A lysine on the target's last helix stands out at this site, offering an antibody both a charged tip and a long, greasy stem. The target is excinuclease ABC subunit C from Candidatus Giovannonibacteria, possibly just one domain of it.

Target sequence: MYFVYVLQSQKDGIIHIGSTGNVEKRLLAHNAGKVSYTKHKKPWQLIYREEVRDKHRAFSLERFYKTPQGQSILKKKIESKSQA

Starting antibody Fv: VH: QVQLQQSGDDLVKPGASVKLSCKASGYTFTSLTMDWIKQRPGQGLEWIGRINLKNGNTYYNEIFKGKATLTVDISSSTAYIQLSSLSSEDSAVYFCARPDSFVPGLLYWGQGTSVTVSS VL: DIQMTQSPASLSASVGETVTITCRTSGDIDGSLAWYQQKQGKSPQLLVYNAALLADGVPSRFSGSGSVTQYTLKISSLQPEDFGNYYCQHHYSNYSTFGGGTKVEIK

Predicted structure:
């Protein structure tokens, strides 16, 4: 089981989109500063997750959400859902 | 859409202080921050600093410490910059700008406020 | 903090030419670089973020590249509306700096 997830930096509000098999473990890695492209904007808060059947579909969806069209769709999904 | 409306231009005396405003509207996924940028006539862009609009935390370019004070009124979505002990070197256009949450560069810019310090 | 060295300070080119502008950083910014265009009397406009991603609505003749400490803005097939000033800026941390700017003039 795979997920596409969205983090928001608590320093400046910039989002990060990723995919993983384990959202909780990945979030801990980001907040431990173990991911170079996110370490300078920690701490990160999980604001959205979406379950995807497999790794390839999760990666494809992540890439789509990084496009302008995908960002518009993702913003609407985040606005309509409660976040944990 | 996202709009940053800045306060009107000011003519001020040397040694005085001025407080400029930047009101944000029309957005749902902006970043948490607002940047302030100085541009003297015919010169480049100088980053003054950044304020977190949620908690008021500030980050300053060293050369503007003691010159500029950034504040925010969260309830009105308005950021402020106060410039103190004004001199001719402070005559400039001052911009507010901020990222979208998905676009870390400064996507949204105010129209600029011109401050003129008369000698 | 991170210093930004932008070059050249000015350049002259004809419509249809290709030009490049370079921004060097004093430390690794991991691709966290933006480019802006500013026309006389106007607010700057974002062209590129994350080194290579075009902001929405920016013509494809603009492209950004680079990594670590060296970044380039390329303008292919210059148009009359592309003349003006260009600035780099890092968005690597909660502190930021602009490059010194590049004036692109008609030859």
């Amino acid at each position: 089981m795979y997920f596409v997830y969205v983090l928001q930096s608590q320093k400046d509000g910039i989002i990060h989109i990723g995919s993983t098999g384990n959202v909780e473990k990945r979030l801990l890695a980001h907040n431990a500063g173990k991911v170079s492209y996110t370490k300078h904007k920690k701490p990160w808060q999980l604001i959205y997750r979406e379950e995807v059947r497999d790794k390839h579909r999760a990666f494809s969806l992540e890439r789509f959400y990084k496009t302008p069209q995908g960002q518009s769709i993702l913003k609407k999904k985040i606005e309509s859902k409660s976040q944990a | 859409q996202v709009q940053l409306q800045q306060s009107g231009d000011d003519l001020v005396k040397p040694g005085a202080s001025v407080k400029l405003s930047c009101k944000a509207s029309g957005y749902t996924f902006t970043s948490l921050t607002m940047d302030w940028i100085k541009q003297r006539p015919g010169q480049g862009l100088e980053w003054i600093g950044r304020i977190n609009l949620k908690n008021g935390n500030t980050y300053y370019n060293e050369i503007f410490k003691g010159k500029a004070t950034l504040t925010v009124d969260i309830s009105s979505s308005t950021a402020y910059i106060q410039l103190s002990s004004l001199s001719s070197e402070d005559s400039a256009v001052y911009f507010c700008a901020r990222p979208d949450s998905f676009v870390p560069g400064l996507l949204y810019w105010g129209q600029g406020t011109s401050v003129t310090v008369s000698s | 903090d991170i210093q930004m060295t932008q070059s050249p300070a000015s350049l002259s080119a004809s419509v249809g030419e290709t030009v490049t502008i370079t921004c060097r950083t004093s430390g690794d910014i991991d691709g966290s670089l933006a480019w802006y265009q500013q026309k006389q009397g106007k607010s700057p406009q974002l062209l590129v973020y994350n080194a290579a991603l075009l902001a929405d609505g920016v013509p494809s003749r603009f492209s950004g590249s680079g990594s670590v400490t060296q970044y380039t803005l390329k303008i292919s097939s210059l148009q009359p509306e592309d003349f003006g000033n260009y600035y780099c800026q890092h968005h690597y941390s909660n502190y930021s700096t602009f490059g010194g700017g590049t004036k692109v003039e008609i030859k």

Numbering is sequential along each chain, making that lysine target K75. Binder residues are marked heavy or light. Each mutant is built on and compared with the baseline, the best design so far. Every structure and outcome here is a model's prediction, not a laboratory measurement.

## Mutant 1

Problem: What do heavy N52R in CDR-H2 and light H91L in CDR-L3 do?

Solution: They score far below the baseline. Heavy N52 hydrogen-bonds to target K11's backbone, and light H91's backbone to target K41. The mutant cannot be placed reliably, perhaps because arginine overshoots a short-range bond.

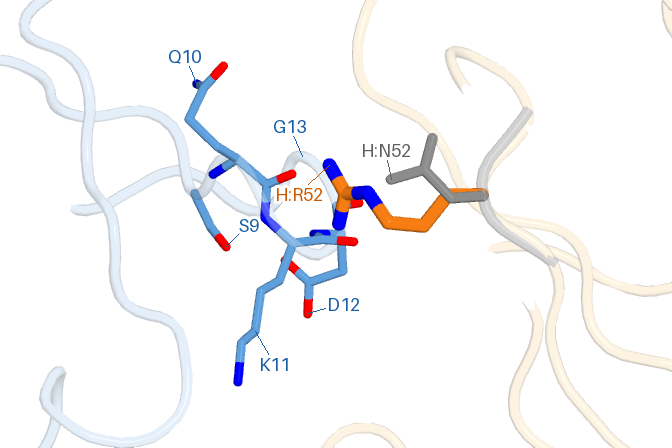
Heavy N52R overlaid on the baseline pose near target S9 to G13, with the old side chain gray, the new orange and the target blue. The close-ups each come from a single predicted structure, whose polar contacts are dashed; some don't hold up in repeat predictions, and the text doesn't count them.

## Mutant 2

Problem: How about heavy P99A in CDR-H3 with light Y92D in CDR-L3?

Solution: Predicted affinity is higher, and this becomes the baseline. Alanine only grazes target I14, where proline packed, and aspartate gives up tyrosine's packing and hydrogen bond with target H40. These losses do not explain the gain.

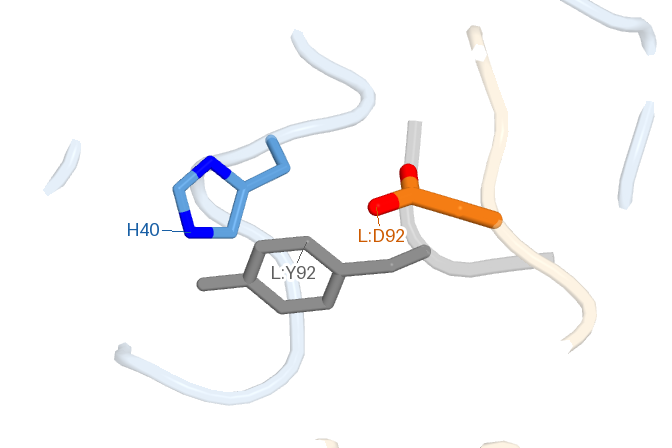
Light Y92D beside target H40.

## Mutant 3

Problem: Do heavy F102S in CDR-H3 and light N94R help?

Solution: They are predicted to be very harmful, leaving no dependable pose. Heavy F102 nestles among target I15, I17, Q71, L74 and K75, a pocket serine probably cannot fill. Light N94's hydrogen bond to target K11 is also at stake.

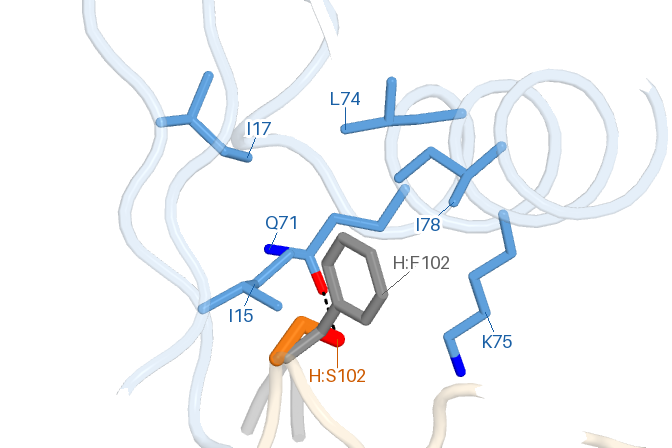
Heavy F102S among target I15, I17 and L74.

## Mutant 4

Problem: What about a larger ring, in heavy Y59I/F102W?

Solution: This scores below the baseline. Tryptophan reaches target I78 but loses I17, and heavy F29 slips off target K75, suggesting an altered fit. Heavy 59 loses only a faint touch on target K11.

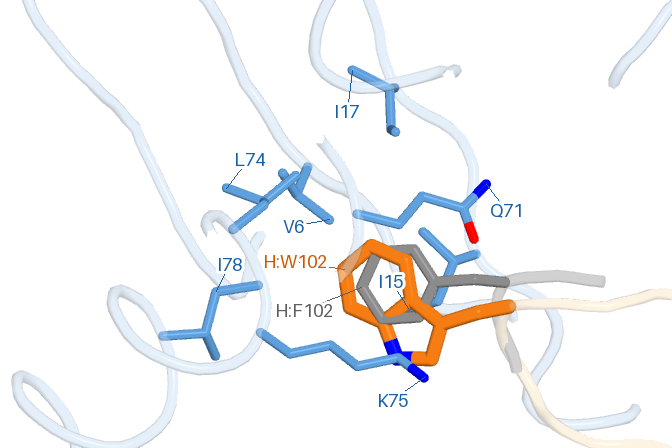
Heavy F102W among target I15, I17 and I78.

## Mutant 5

Problem: Where do heavy S101I/F102E and the light framework mutation Y49K land?

Solution: Far below the baseline, with no trustworthy placement. Burying glutamate in the greasy pocket is probably costly. The mutations also remove the hydroxyls linking heavy S101 to target G13's backbone and light Y49 to target Q71.

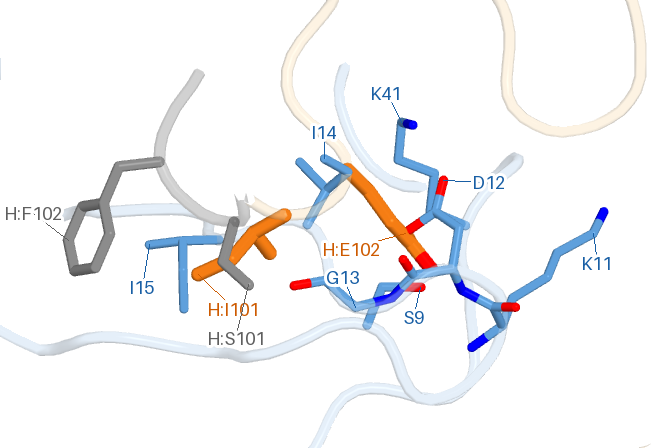
Heavy S101I/F102E overlaid on the baseline pose near target G13, I14 and I15.

## Mutant 6

Problem: What follows from heavy T33V in CDR-H1 with light S93Y/N94I?

Solution: Predicted affinity is much lower. In the baseline, heavy T33 rests on target D12, while light S93 and N94 meet target K11. Added bulk may crowd this loop, but the mutant's pose is too uncertain to tell.

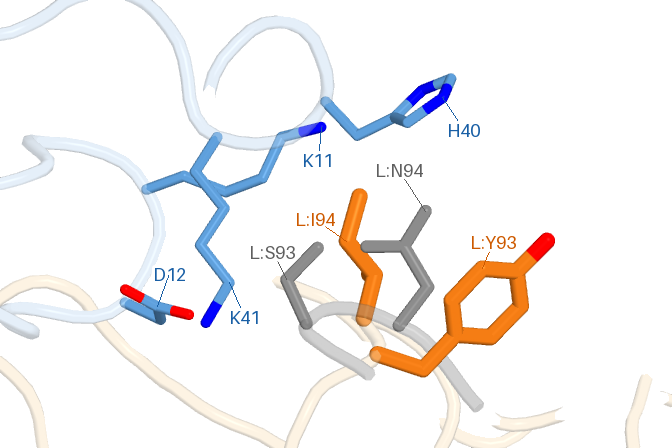
Light S93Y/N94I near target K11, D12 and H40.

## Mutant 7

Problem: Do the longer side chains of heavy T33M/D100E matter?

Solution: They are predicted to be helpful, and both join the baseline. Methionine still packs against target D12, and glutamate keeps the salt bridge to target K75. Extra reach may let either meet its partner more comfortably.

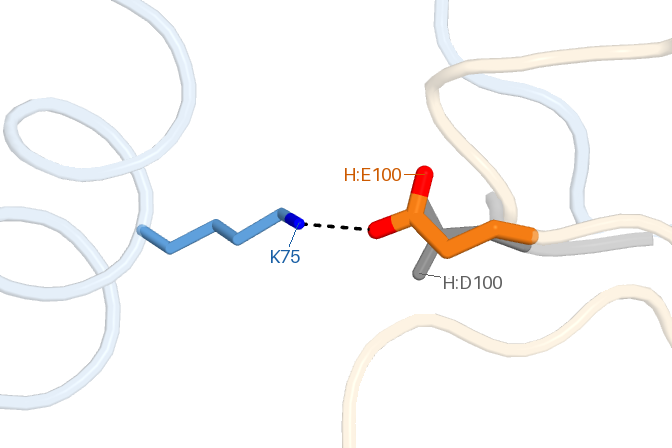
Heavy D100E beside target K75.

## Mutant 8

Problem: How does heavy S101Y fare alongside light D30A in CDR-L1?

Solution: The pair is predicted to weaken binding sharply, and no clear pose emerges. Heavy S101 bonds to the backbones of target G13 and I15, where a ring may not fit. Light D30 only brushes target S36 and Y37.

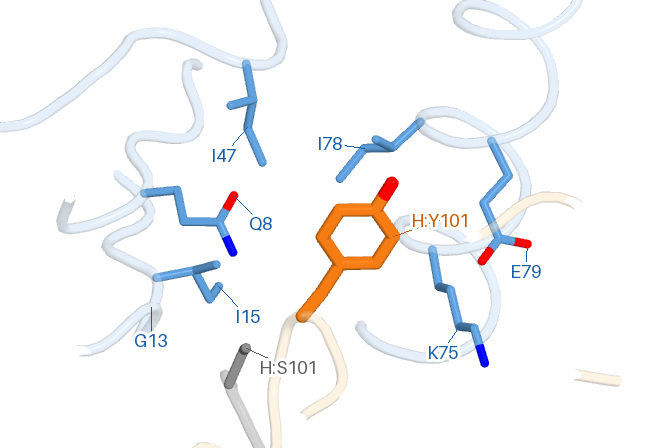
Heavy S101Y near target Q8, G13 and I15.

## Mutant 9

Problem: Are the conservative mutations light Y49W/D56E helpful, harmless or harmful?

Solution: They are predicted to be harmful. Tryptophan loses tyrosine's hydrogen bond to target Q71, and glutamate loses aspartate's packing on target P68. Exact shape seems to matter more here than chemical family.

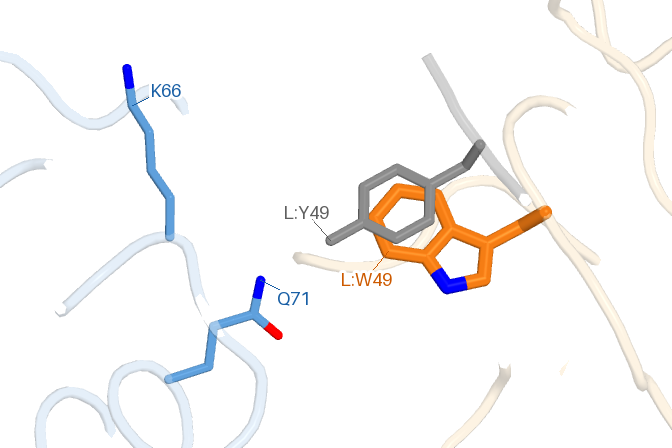
Light Y49W near target K66 and Q71.

## Mutant 10

Problem: What happens with heavy F102Y and light D56P/N94R?

Solution: The mutant scores far below the baseline and lacks a convincing pose. Tyrosine may force a hydroxyl into the greasy pocket, proline may disturb the contact with target P68, and arginine may repel target K11.

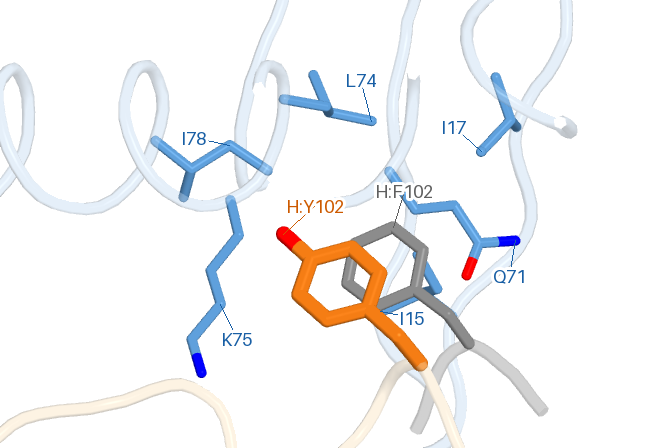
Heavy F102Y among target I15, I17 and L74.

## Mutant 11

Problem: Which way does light A52N/D92F/N94L move the design?

Solution: It is predicted to strengthen binding and becomes the baseline. Phenylalanine lies against target H40, and leucine against target K11 and D12, plausibly burying more surface. Light N52 makes no lasting contact, but light D30 and N50 gain hydrogen bonds to target Y37. No single mutation can claim the credit.

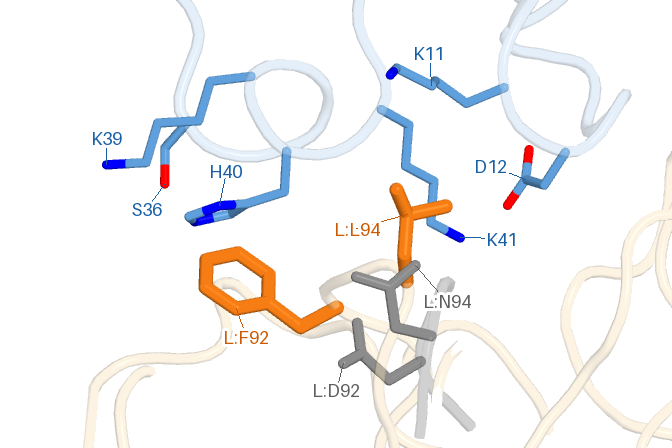
Light D92F/N94L near target K11, D12 and H40.

## Mutant 12

Problem: What should we expect from heavy S101V/V103I with light F92Y?

Solution: Predicted affinity is lower. Valine keeps the backbone bond to target I15 but cannot hydrogen-bond to G13, and heavy F29 leaves target I78. These losses may outweigh tyrosine's new bond to target H40. Heavy 103 still just skims target Q71.

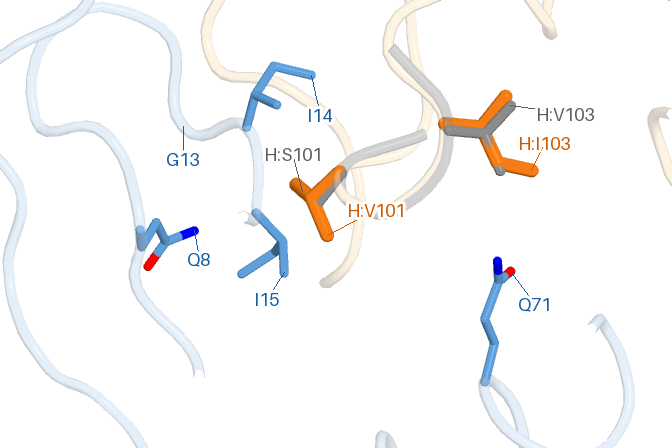
Heavy S101V/V103I near target G13, I15 and Q71.

## Mutant 13

Problem: How do heavy S101Q and light Y49L/N50Q compare?

Solution: They score far below the baseline. The replaced side chains hydrogen-bond to target G13, Q71 and Y37, respectively. Disturbing them together may be why the model cannot settle on a pose.

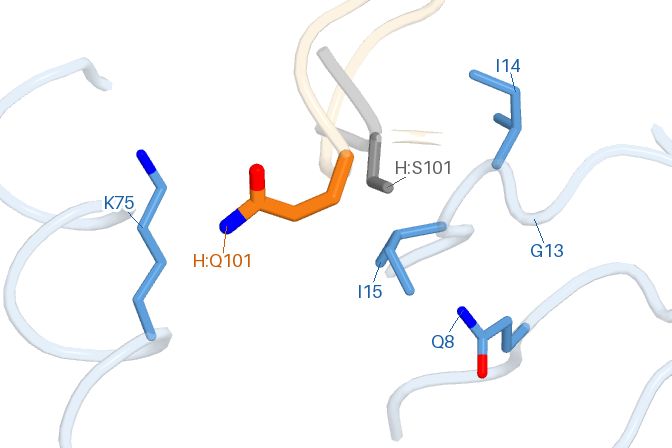
Heavy S101Q near target G13, I15 and K75.

## Mutant 14

Problem: What if charges change, through heavy M33K/N52D and light D56V?

Solution: This is predicted to be very harmful. The original residues meet target D12, the K11 backbone and P68. Lysine near D12 and aspartate near K11 look complementary, yet aspartate cannot donate a hydrogen bond as asparagine can. Without a reliable pose, the cause stays open.

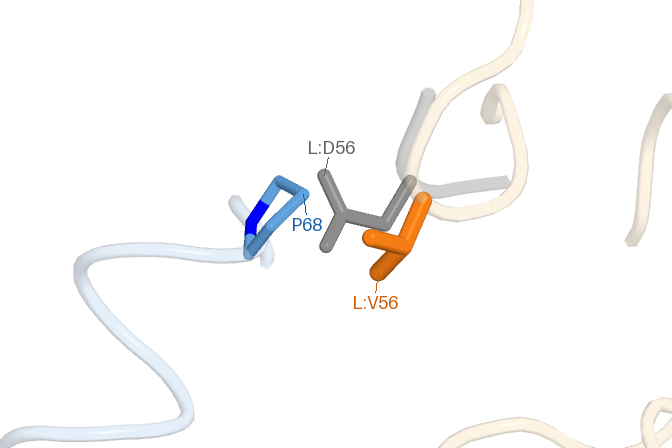
Light D56V overlaid on the baseline pose beside target P68.

## Mutant 15

Problem: What does light N50L/D56S do in CDR-L2?

Solution: It is predicted to weaken binding. Leucine loses asparagine's hydrogen bond and packing with target Y37, while serine no longer holds target P68. Either loss could be responsible.

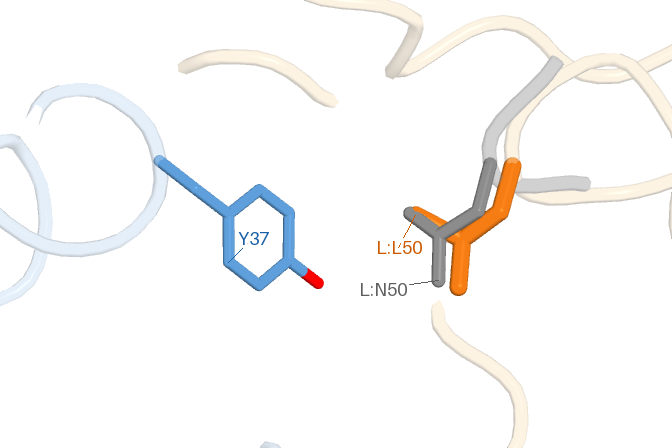
Light N50L beside target Y37.

## Mutant 16

Problem: How will heavy L32I/F102R with light D30S score?

Solution: Far below the baseline, and in a different pose. Arginine sits outside the pocket, near the like charge of target K42. Heavy 32's backbone bond shifts from target D12 to Q10, and light 30 trades target S36 and Y37 for V23 and R49. The pocket plausibly resists a buried charge.

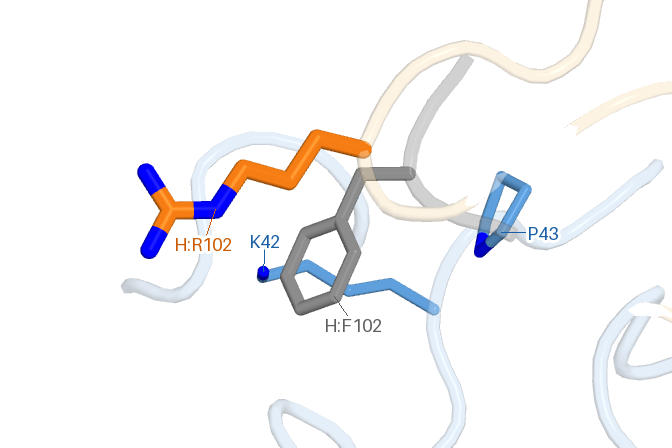
Heavy F102R near target K42 and P43, with the old binder overlaid on the new pose.

## Mutant 17

Problem: What comes of pairing heavy S101Q with light F92Y?

Solution: The pair scores below the baseline. Glutamine keeps the backbone bond to target I15 but loses G13, and heavy F29 leaves target I78. Tyrosine's bonds to target S36 and H40, and heavy S31's new packing on target I14, apparently do not compensate.

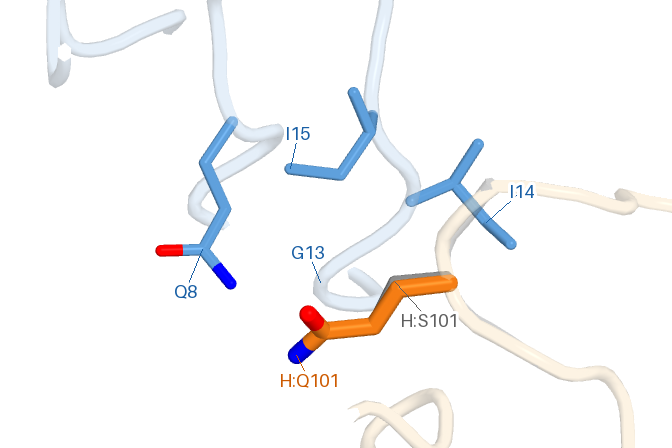
Heavy S101Q near target Q8, G13, I14 and I15.

## What this target wants

Mutant 11 is the best design and scores far above the start. It carries heavy T33M/P99A/D100E and light A52N/Y92F/N94L.

Final sequence: VH: QVQLQQSGDDLVKPGASVKLSCKASGYTFTSLMMDWIKQRPGQGLEWIGRINLKNGNTYYNEIFKGKATLTVDISSSTAYIQLSSLSSEDSAVYFCARAESFVPGLLYWGQGTSVTVSS VL: DIQMTQSPASLSASVGETVTITCRTSGDIDGSLAWYQQKQGKSPQLLVYNANLLADGVPSRFSGSGSVTQYTLKISSLQPEDFGNYYCQHHFSLYSTFGGGTKVEIK

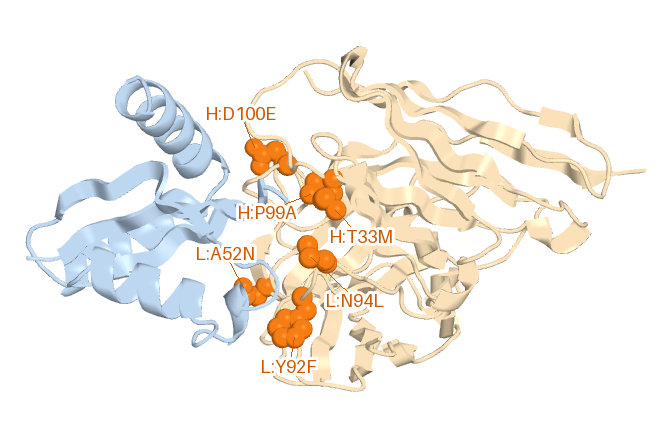
The final complex, with the target pale blue, the binder pale orange and side chains that differ from the start as orange spheres.

The predictions favor a CDR-H3 with phenylalanine at heavy 102 for the pocket around target I15, I17 and L74, a small hydroxyl at heavy 101 for target G13's backbone, and an acid at heavy 100 for target K75. Heavy F29 covers the same helix, heavy P104 rests on target I14, and heavy L32, M33 and N52 hold the target's K11 to G13 loop.

On the light chain, they favor hydrophobic side chains at 92 and 94, against target H40 and K11. Polar light D30, Y49, N50 and D56 suit target S36, Q71, Y37 and P68, respectively.

They disfavor charge or a change of size at heavy 102, extra bulk at heavy 101, and replacing those polar light-chain contacts. Since every mutant combines mutations, each preference remains an inference.